The target was a protein from Pseudomonadota belonging to the phage protein (N4 Gp49/phage Sf6 gene 66) family, and the sequence used may represent a single domain of it.

Target sequence: MTEMTDEQLEKAIEDQPHEKVTKEGIDARIADVSYTVLQDSTVTICNIVLDNGFSVRGESACVDPRNFNMQVGREIAYRDAFNKLWQLEGYLLVERIYKSH

The site combined strand residues (Tyr35, Thr36, Val37, Thr44), loops (Gln39 to Thr42, Phe68, Asn69) and helical residues (Pro65, Arg66, Met70, Gln71, Arg74). An 82-residue minibinder engaged it mainly through its second and third helices.

Starting design: SLLEELQDLFAQAEEALEAARESTDDAESQAYYREAMNYNRAVIQKAVESASDDEAIQQLGNDAVVSHHEARQEFIERFLLQ

In silico complex, binder last:
């Protein structure tokens, strides 16, 4: 199997004919997204809270404070948090399928 | 507005930093450096927590990070490294 770009992978997953975890399904569960920068650092923390009250955090940082970019830091931290949701939702789906049989 | 609030906080950070550099009394200078860092922390925190897409707000946050680390480095070099 050849390597795929992230965009190609997302499209292939979206087109699968059976039960699957989707970006849209996860997005629908997000109740709140908040950000902070840890004191005296370049570390941005993203906290994603789901509609059931569960939360995950993601982070970003840069080495040189002069390269700090708030928009980039928030985006990287969000993606880091969102990736954790993919893994959790994947586990839940497998368990749901397993228990249904 | 949030932008006007951040502009004011950042102006205060810059004024405190200049006062810290100009002061000839070590305790007074240290107090001004701490004041500058506190104002910069407020700008950074408020800007990031707003999640604003406003480029001016984001730029103030970016500028406050740079000013904060500059103030912190000067404080360390002048008063903590012997």
């Amino acid at each position: 199997m050849t390597e795929m770009t992230d965009e190609q992978l997302e499209k292939a997953i979206e087109d699968q004919p059976h039960e699957k975890v989707t970006k849209e399904g996860i997005d629908a569960r997000i109740a709140d997204v908040s950000y902070t920068v840890l004191q005296d650092s370049t570390v941005t923390i993203c906290n994603i809270v789901l509609d059931n009250g569960f939360s995950v955090r993601g982070e970003s940082a840069c080495v040189d404070p002069r390269n700090f970019n708030m928009q980039v830091g928030r985006e990287i931290a969000y993606r880091d948090a969102f990736n954790k949701l993919w893994q959790l939702e994947g586990y839940l789906l497998v368990e749901r399928i397993y228990k249904s049989h | 507005s949030l932008l006007e609030e951040l502009q004011d906080l950042f102006a205060q950070a810059e004024e405190a930093l200049e006062a810290a550099r100009e002061s000839t009394d070590d305790a007074e200078s240290q107090a001004y450096y701490r004041e500058a860092m506190n104002y910069n922390r407020a700008v950074i925190q408020k800007a990031v927590e707003s999640a604003s897409d406003d480029e001016a707000i984001q730029q103030l946050g970016n500028d406050a990070v740079v000013s904060h680390h500059e103030a912190r480095q000067e404080f360390i070099e002048r008063f903590l490294l012997q």

All structures and outcomes below were predicted by a structural model and, however plausible, have not been verified by experiment. Each mutant carried substitutions in the binder and was compared with the incumbent, the best design up to that point.

## Mutant 1: V65I

V65I, in helix 3, was predicted to be tolerated, with essentially no change. Valine had rested against the target's Phe68, and isoleucine also reached its Pro65. The extra methyl group fitted this nonpolar patch without evident benefit, and the starting design remained the incumbent.

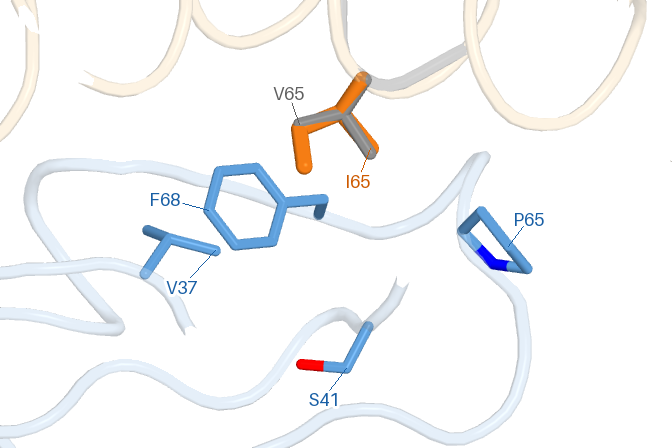
V65I with the old side chain in gray, the new one in orange, and target residues Val37, Ser41, Pro65 and Phe68 in blue. Dashes in these pictures mark polar contacts in a single prediction; the description keeps to bonds found in a majority of the models.

## Mutant 2: Q58H

The predicted effect of Q58H, also in helix 3, was strongly negative. Glutamine had only grazed the target's Met70, Gln71 and Arg74, yet with histidine no reliable binding arrangement emerged. Such slight contacts did not explain the loss, although a rigid ring may fit here less easily than a flexible chain.

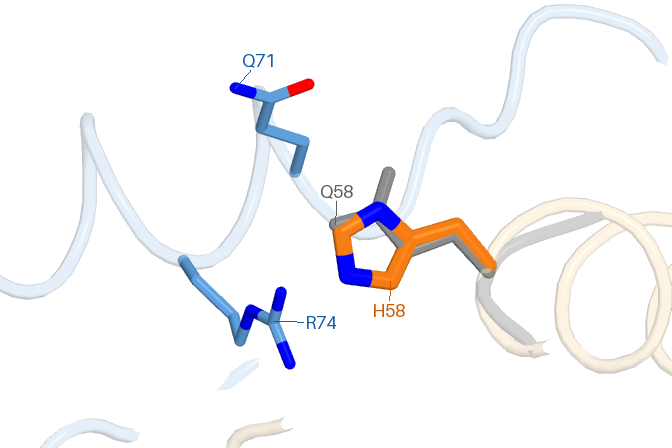
Q58H laid onto the incumbent's pose, beside the target's Gln71 and Arg74.

## Mutant 3: N62F/V66Q

The helix 3 pair N62F/V66Q scored far below the incumbent. The binder's Asn62 had lain against the target's Phe68 and hydrogen-bonded to its Met70 backbone, while the binder's Val66 merely brushed the target's Pro65 and Arg66. The mutant could not be placed with confidence. Phenylalanine's inability to make that hydrogen bond was a plausible cause, but the two substitutions were not separated here.

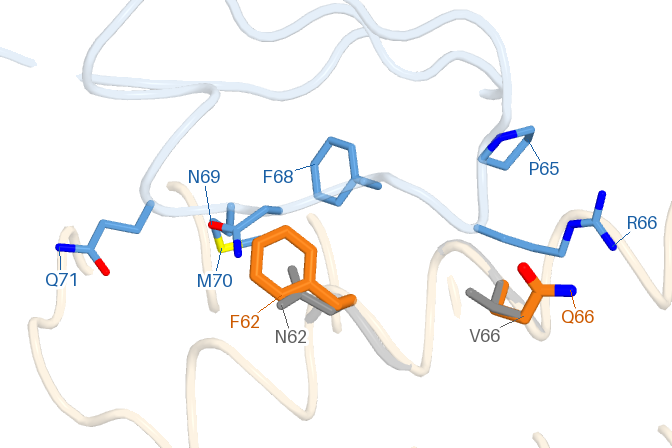
N62F/V66Q laid onto the incumbent's pose, with the target's Pro65, Arg66, Phe68, Asn69, Met70 and Gln71.

## Mutant 4: H68K

H68K was predicted to be severely damaging. This helix 3 histidine had hydrogen-bonded to the target's Asp40, and lysine left the binding arrangement uncertain. Although its charge complements aspartate, lysine is long and flexible, and perhaps could not present its amine at the required distance.

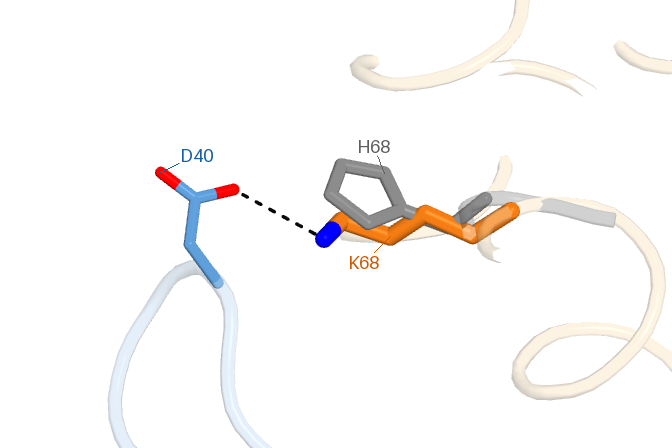
H68K beside the target's Asp40.

## Mutant 5: H69G

The H69G mutant was expected to be a weaker binder. Histidine had leaned from helix 3 onto the target's Pro65, whereas glycine made no persistent contact. The binder's Asn62 gained contact with the target's Asn69, but this apparently did not offset the missing side chain or glycine's tendency to loosen helices.

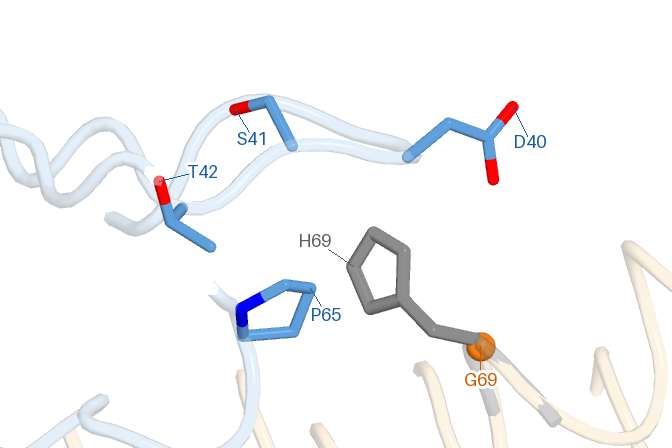
H69G near the target's Asp40, Ser41, Thr42 and Pro65.

## Mutant 6: A51E

A51E, in the loop after helix 2, scored below the incumbent. Both alanine and glutamate lay against the target's Tyr35. Elsewhere, the binder's Val48 lost contact with the target's Arg74, while its Asn62 gained contact with the target's Asn69. A long, charged side chain may have suited the aromatic surface poorly and displaced neighboring packing.

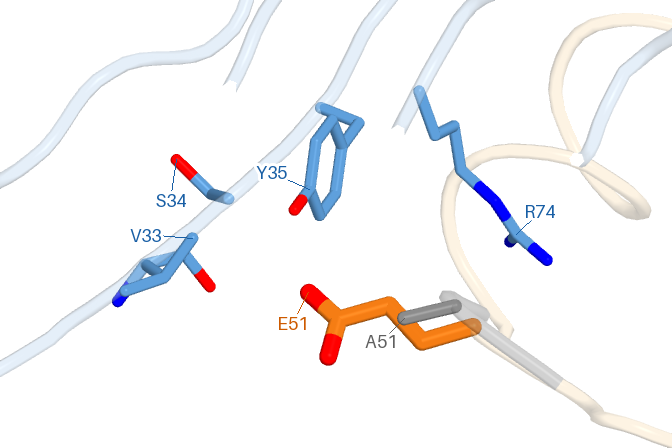
A51E with the target's Val33, Ser34, Tyr35 and Arg74.

## Mutant 7: H69F

For H69F, the predicted effect was neutral. Phenylalanine retained histidine's contact with the target's Pro65 and spread onto its Asp40, Ser41 and Thr42; the binder's Asn62 again met the target's Asn69. The added surface was largely polar, which may explain why a hydrophobic ring gained nothing. The incumbent was unchanged.

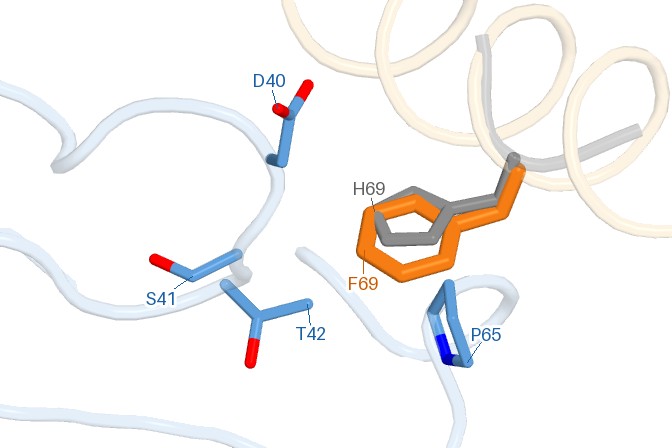
H69F beside the target's Asp40, Ser41, Thr42 and Pro65.

## Mutant 8: Q58E/V65M

Q58E/V65M was predicted to be advantageous and became the incumbent. Where glutamine had made only glancing contact, glutamate packed against the target's Gln71 and formed a salt bridge with its Arg74. Methionine preserved valine's contact with the target's Phe68 and extended to its Thr42. Charge pairing and longer nonpolar reach were both plausible contributors, and neither was tested alone.

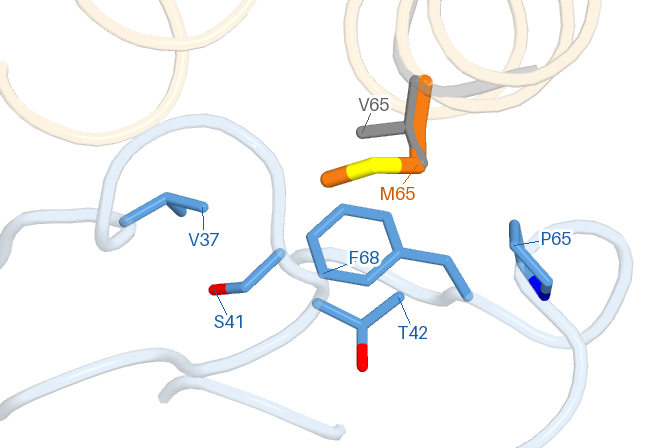
V65M with the target's Val37, Ser41, Thr42, Pro65 and Phe68.

## Mutant 9: E49I/E58K

E49I/E58K scored below the new incumbent. Position 49, in helix 2, scarcely reached the target's Tyr35 with either side chain. Lysine at 58 hydrogen-bonded to the target's Gln71 but gave up the salt bridge, placing a positive charge near Arg74. The binder's Val48 and Arg72 also lost their packing against the target's Arg74 and Asp40, respectively. Charge reversal seemed the likelier cause, although E49I could have contributed.

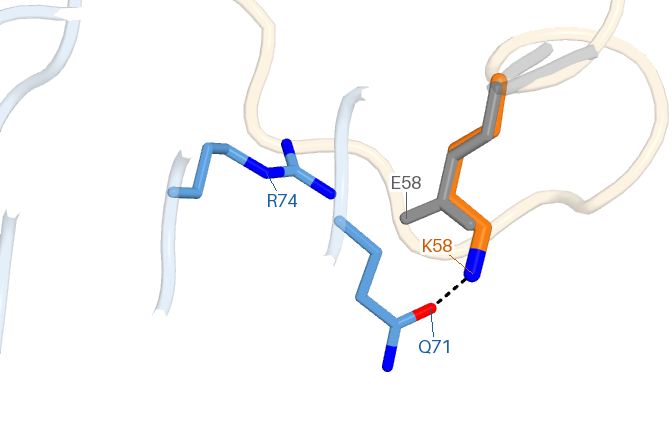
E58K beside the target's Gln71 and Arg74.

## Mutant 10: A47R

A47R was expected to be a much weaker binder. Alanine in helix 2 had sat against the target's Met70, and with arginine no dependable pose was found. A large cationic side chain probably had too little room there, and the target's nearby Arg74 may have repelled it.

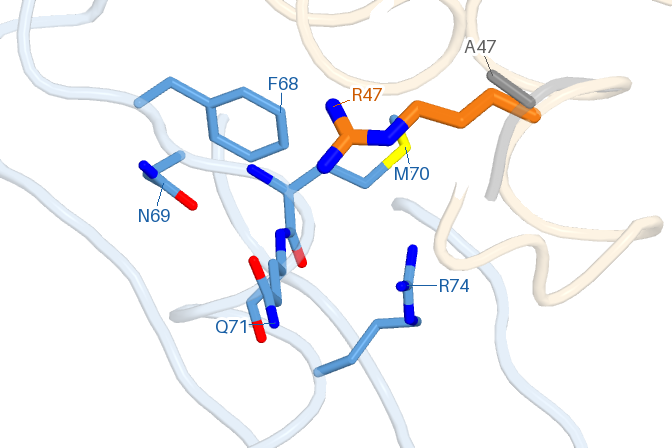
A47R laid onto the incumbent's pose, with the target's Phe68, Asn69, Met70, Gln71 and Arg74.

## Mutant 11: R41K/R72K

The predicted effect of R41K/R72K was negative. The binder's Arg41, in helix 2, had packed against the target's Gln39 and formed a salt bridge with its Asp40, which the binder's Arg72 contacted from helix 3. The lysines only skimmed Gln39 and Asp40, respectively. Since charge was conserved, the result suggested that arginine's reach or broad guanidinium group mattered at one or both positions.

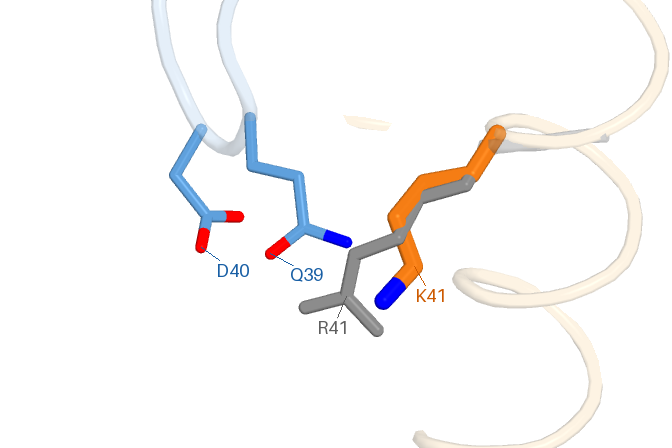
R41K beside the target's Gln39 and Asp40.

## Mutant 12: H68N

H68N scored above the incumbent and replaced it. Asparagine hydrogen-bonded to the target's Asp40 just as histidine had, so the contacts alone did not explain the gain. Considered alongside H68K, the result suggested that a compact donor suited this position better than a long, charged one.

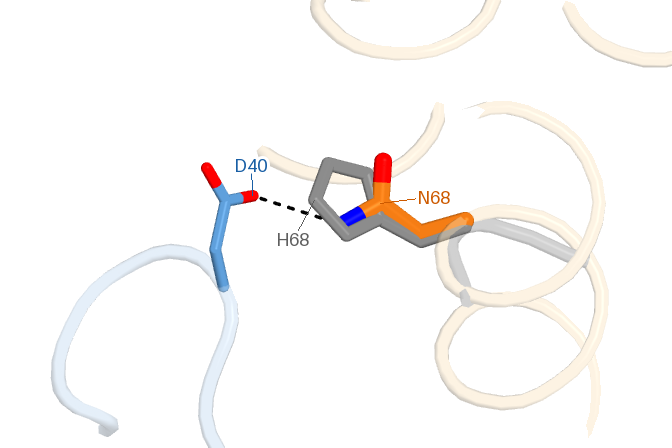
H68N next to the target's Asp40.

## Mutant 13: A51V

A51V was expected to be a stronger binder and was carried forward. Valine, like alanine, rested on the target's Tyr35, offering the ring more nonpolar surface without the charge of the earlier glutamate. Nearby contacts also shifted: a backbone hydrogen bond to the target's Arg74 passed from the binder's Ser52 to its Val48, and the binder's Glu58 exchanged packing against the target's Gln71 for a hydrogen bond to that residue's backbone. Either the packing or this adjustment could have supplied the gain.

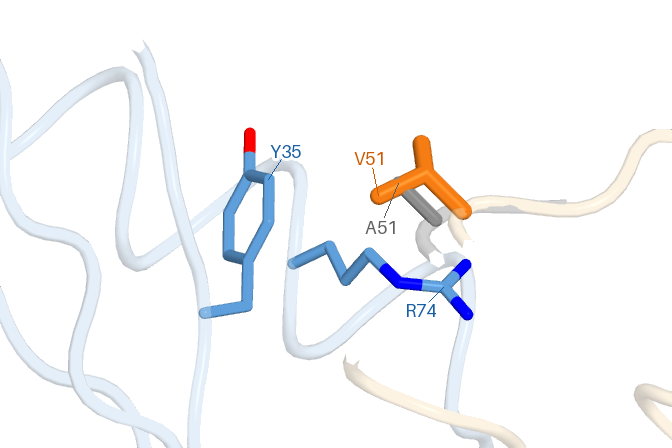
A51V with the target's Tyr35 and Arg74.

## Mutant 14: V48Q

V48Q, in helix 2, was predicted to be highly damaging. Valine had nestled among the target's Tyr35, Thr36, Val37, Met70 and Arg74. Glutamine kept most of this packing and the backbone bond to Arg74, and added a further hydrogen bond to that arginine. However, the binder's Gln45, Val51 and Glu58 lost their respective interactions with the target's Thr36, Tyr35 and Gln71 backbone. A longer polar side chain in this largely nonpolar pocket appeared to unsettle the surrounding interface.

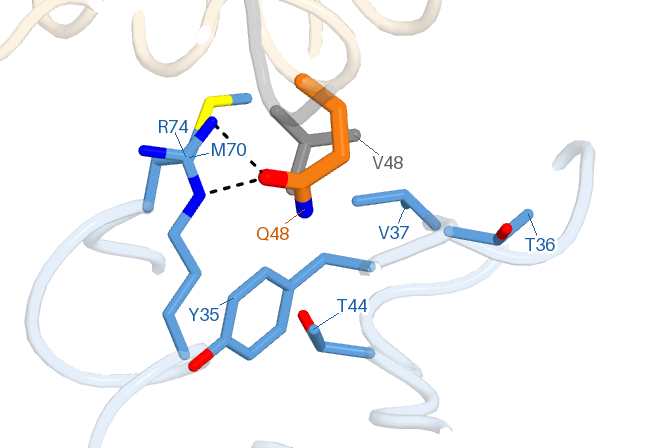
V48Q among the target's Tyr35, Thr36, Val37, Thr44, Met70 and Arg74.

## Mutant 15: N62I

N62I scored far below the incumbent, and the model could not settle on a complex. Isoleucine could in principle cover the target's Phe68 as asparagine had, but its side chain cannot hydrogen-bond to the target's Met70 backbone. This single substitution supported the inference from N62F/V66Q that position 62 needed its polar group.

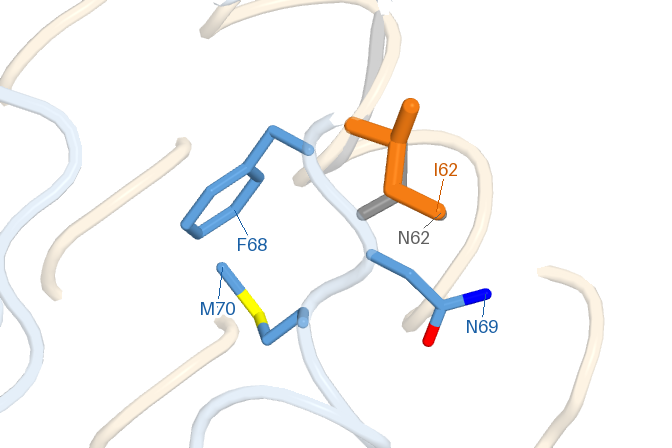
N62I laid onto the incumbent's pose, beside the target's Phe68, Asn69 and Met70.

## Mutant 16: R41K

R41K alone was predicted to be damaging. Lysine preserved arginine's packing against the target's Gln39 but lost the salt bridge to its Asp40, probably because it is shorter and offers fewer hydrogen-bonding geometries. This substitution could therefore have accounted for the earlier R41K/R72K result, leaving the effect of R72K unresolved.

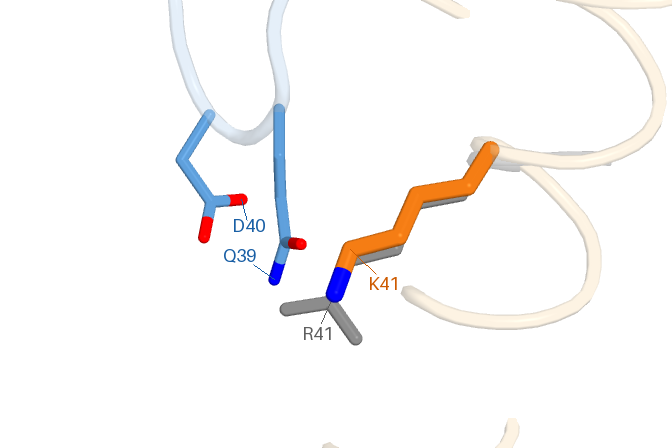
R41K with the target's Gln39 and Asp40.

## The final design and the target's preferences

The best design was mutant 13, which carried A51V/Q58E/V65M/H68N. It scored far above the starting design, and its interface was predicted with confidence.

Final design: SLLEELQDLFAQAEEALEAARESTDDAESQAYYREAMNYNRAVIQKAVESVSDDEAIEQLGNDAMVSNHEARQEFIERFLLQ

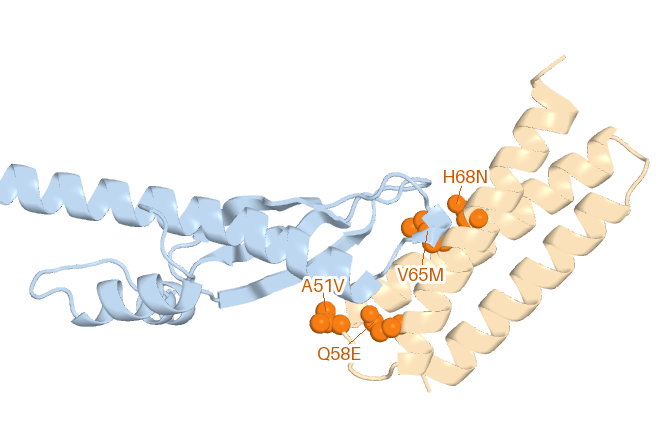
The final complex, with the target in pale blue, the binder in pale orange and the side chains that differ from the starting design as orange spheres.

The predictions favored compact nonpolar side chains along helix 2 and the following loop: alanine at binder position 47 against the target's Met70, valine at 48 in the pocket between the strand and Met70, and valine at 51 on Tyr35. The binder's Ile44 and Gln45, never varied, completed this face against the target's Val37 and Thr36.

Around that core, the predictions favored closely matched polar groups. The target's Asp40 was best served by arginine at binder position 41 and asparagine at 68, with the binder's Arg72 adding a salt bridge in the final model. Asparagine at 62 satisfied the target's Met70 backbone. Glutamate at 58, paired with the target's Arg74, and methionine at 65, covering its Phe68, were favored as a pair, while position 69 accepted either histidine or phenylalanine against the target's Pro65.

The predictions argued against arginine at binder position 47, glutamine at 48, glutamate at 51, histidine and probably lysine at 58, hydrophobic replacements at 62, glycine at 69, and lysine at 41 or 68. Neither a complementary charge nor additional contact was sufficient in itself; the favored side chains also appeared to have the length and shape that their part of the site required.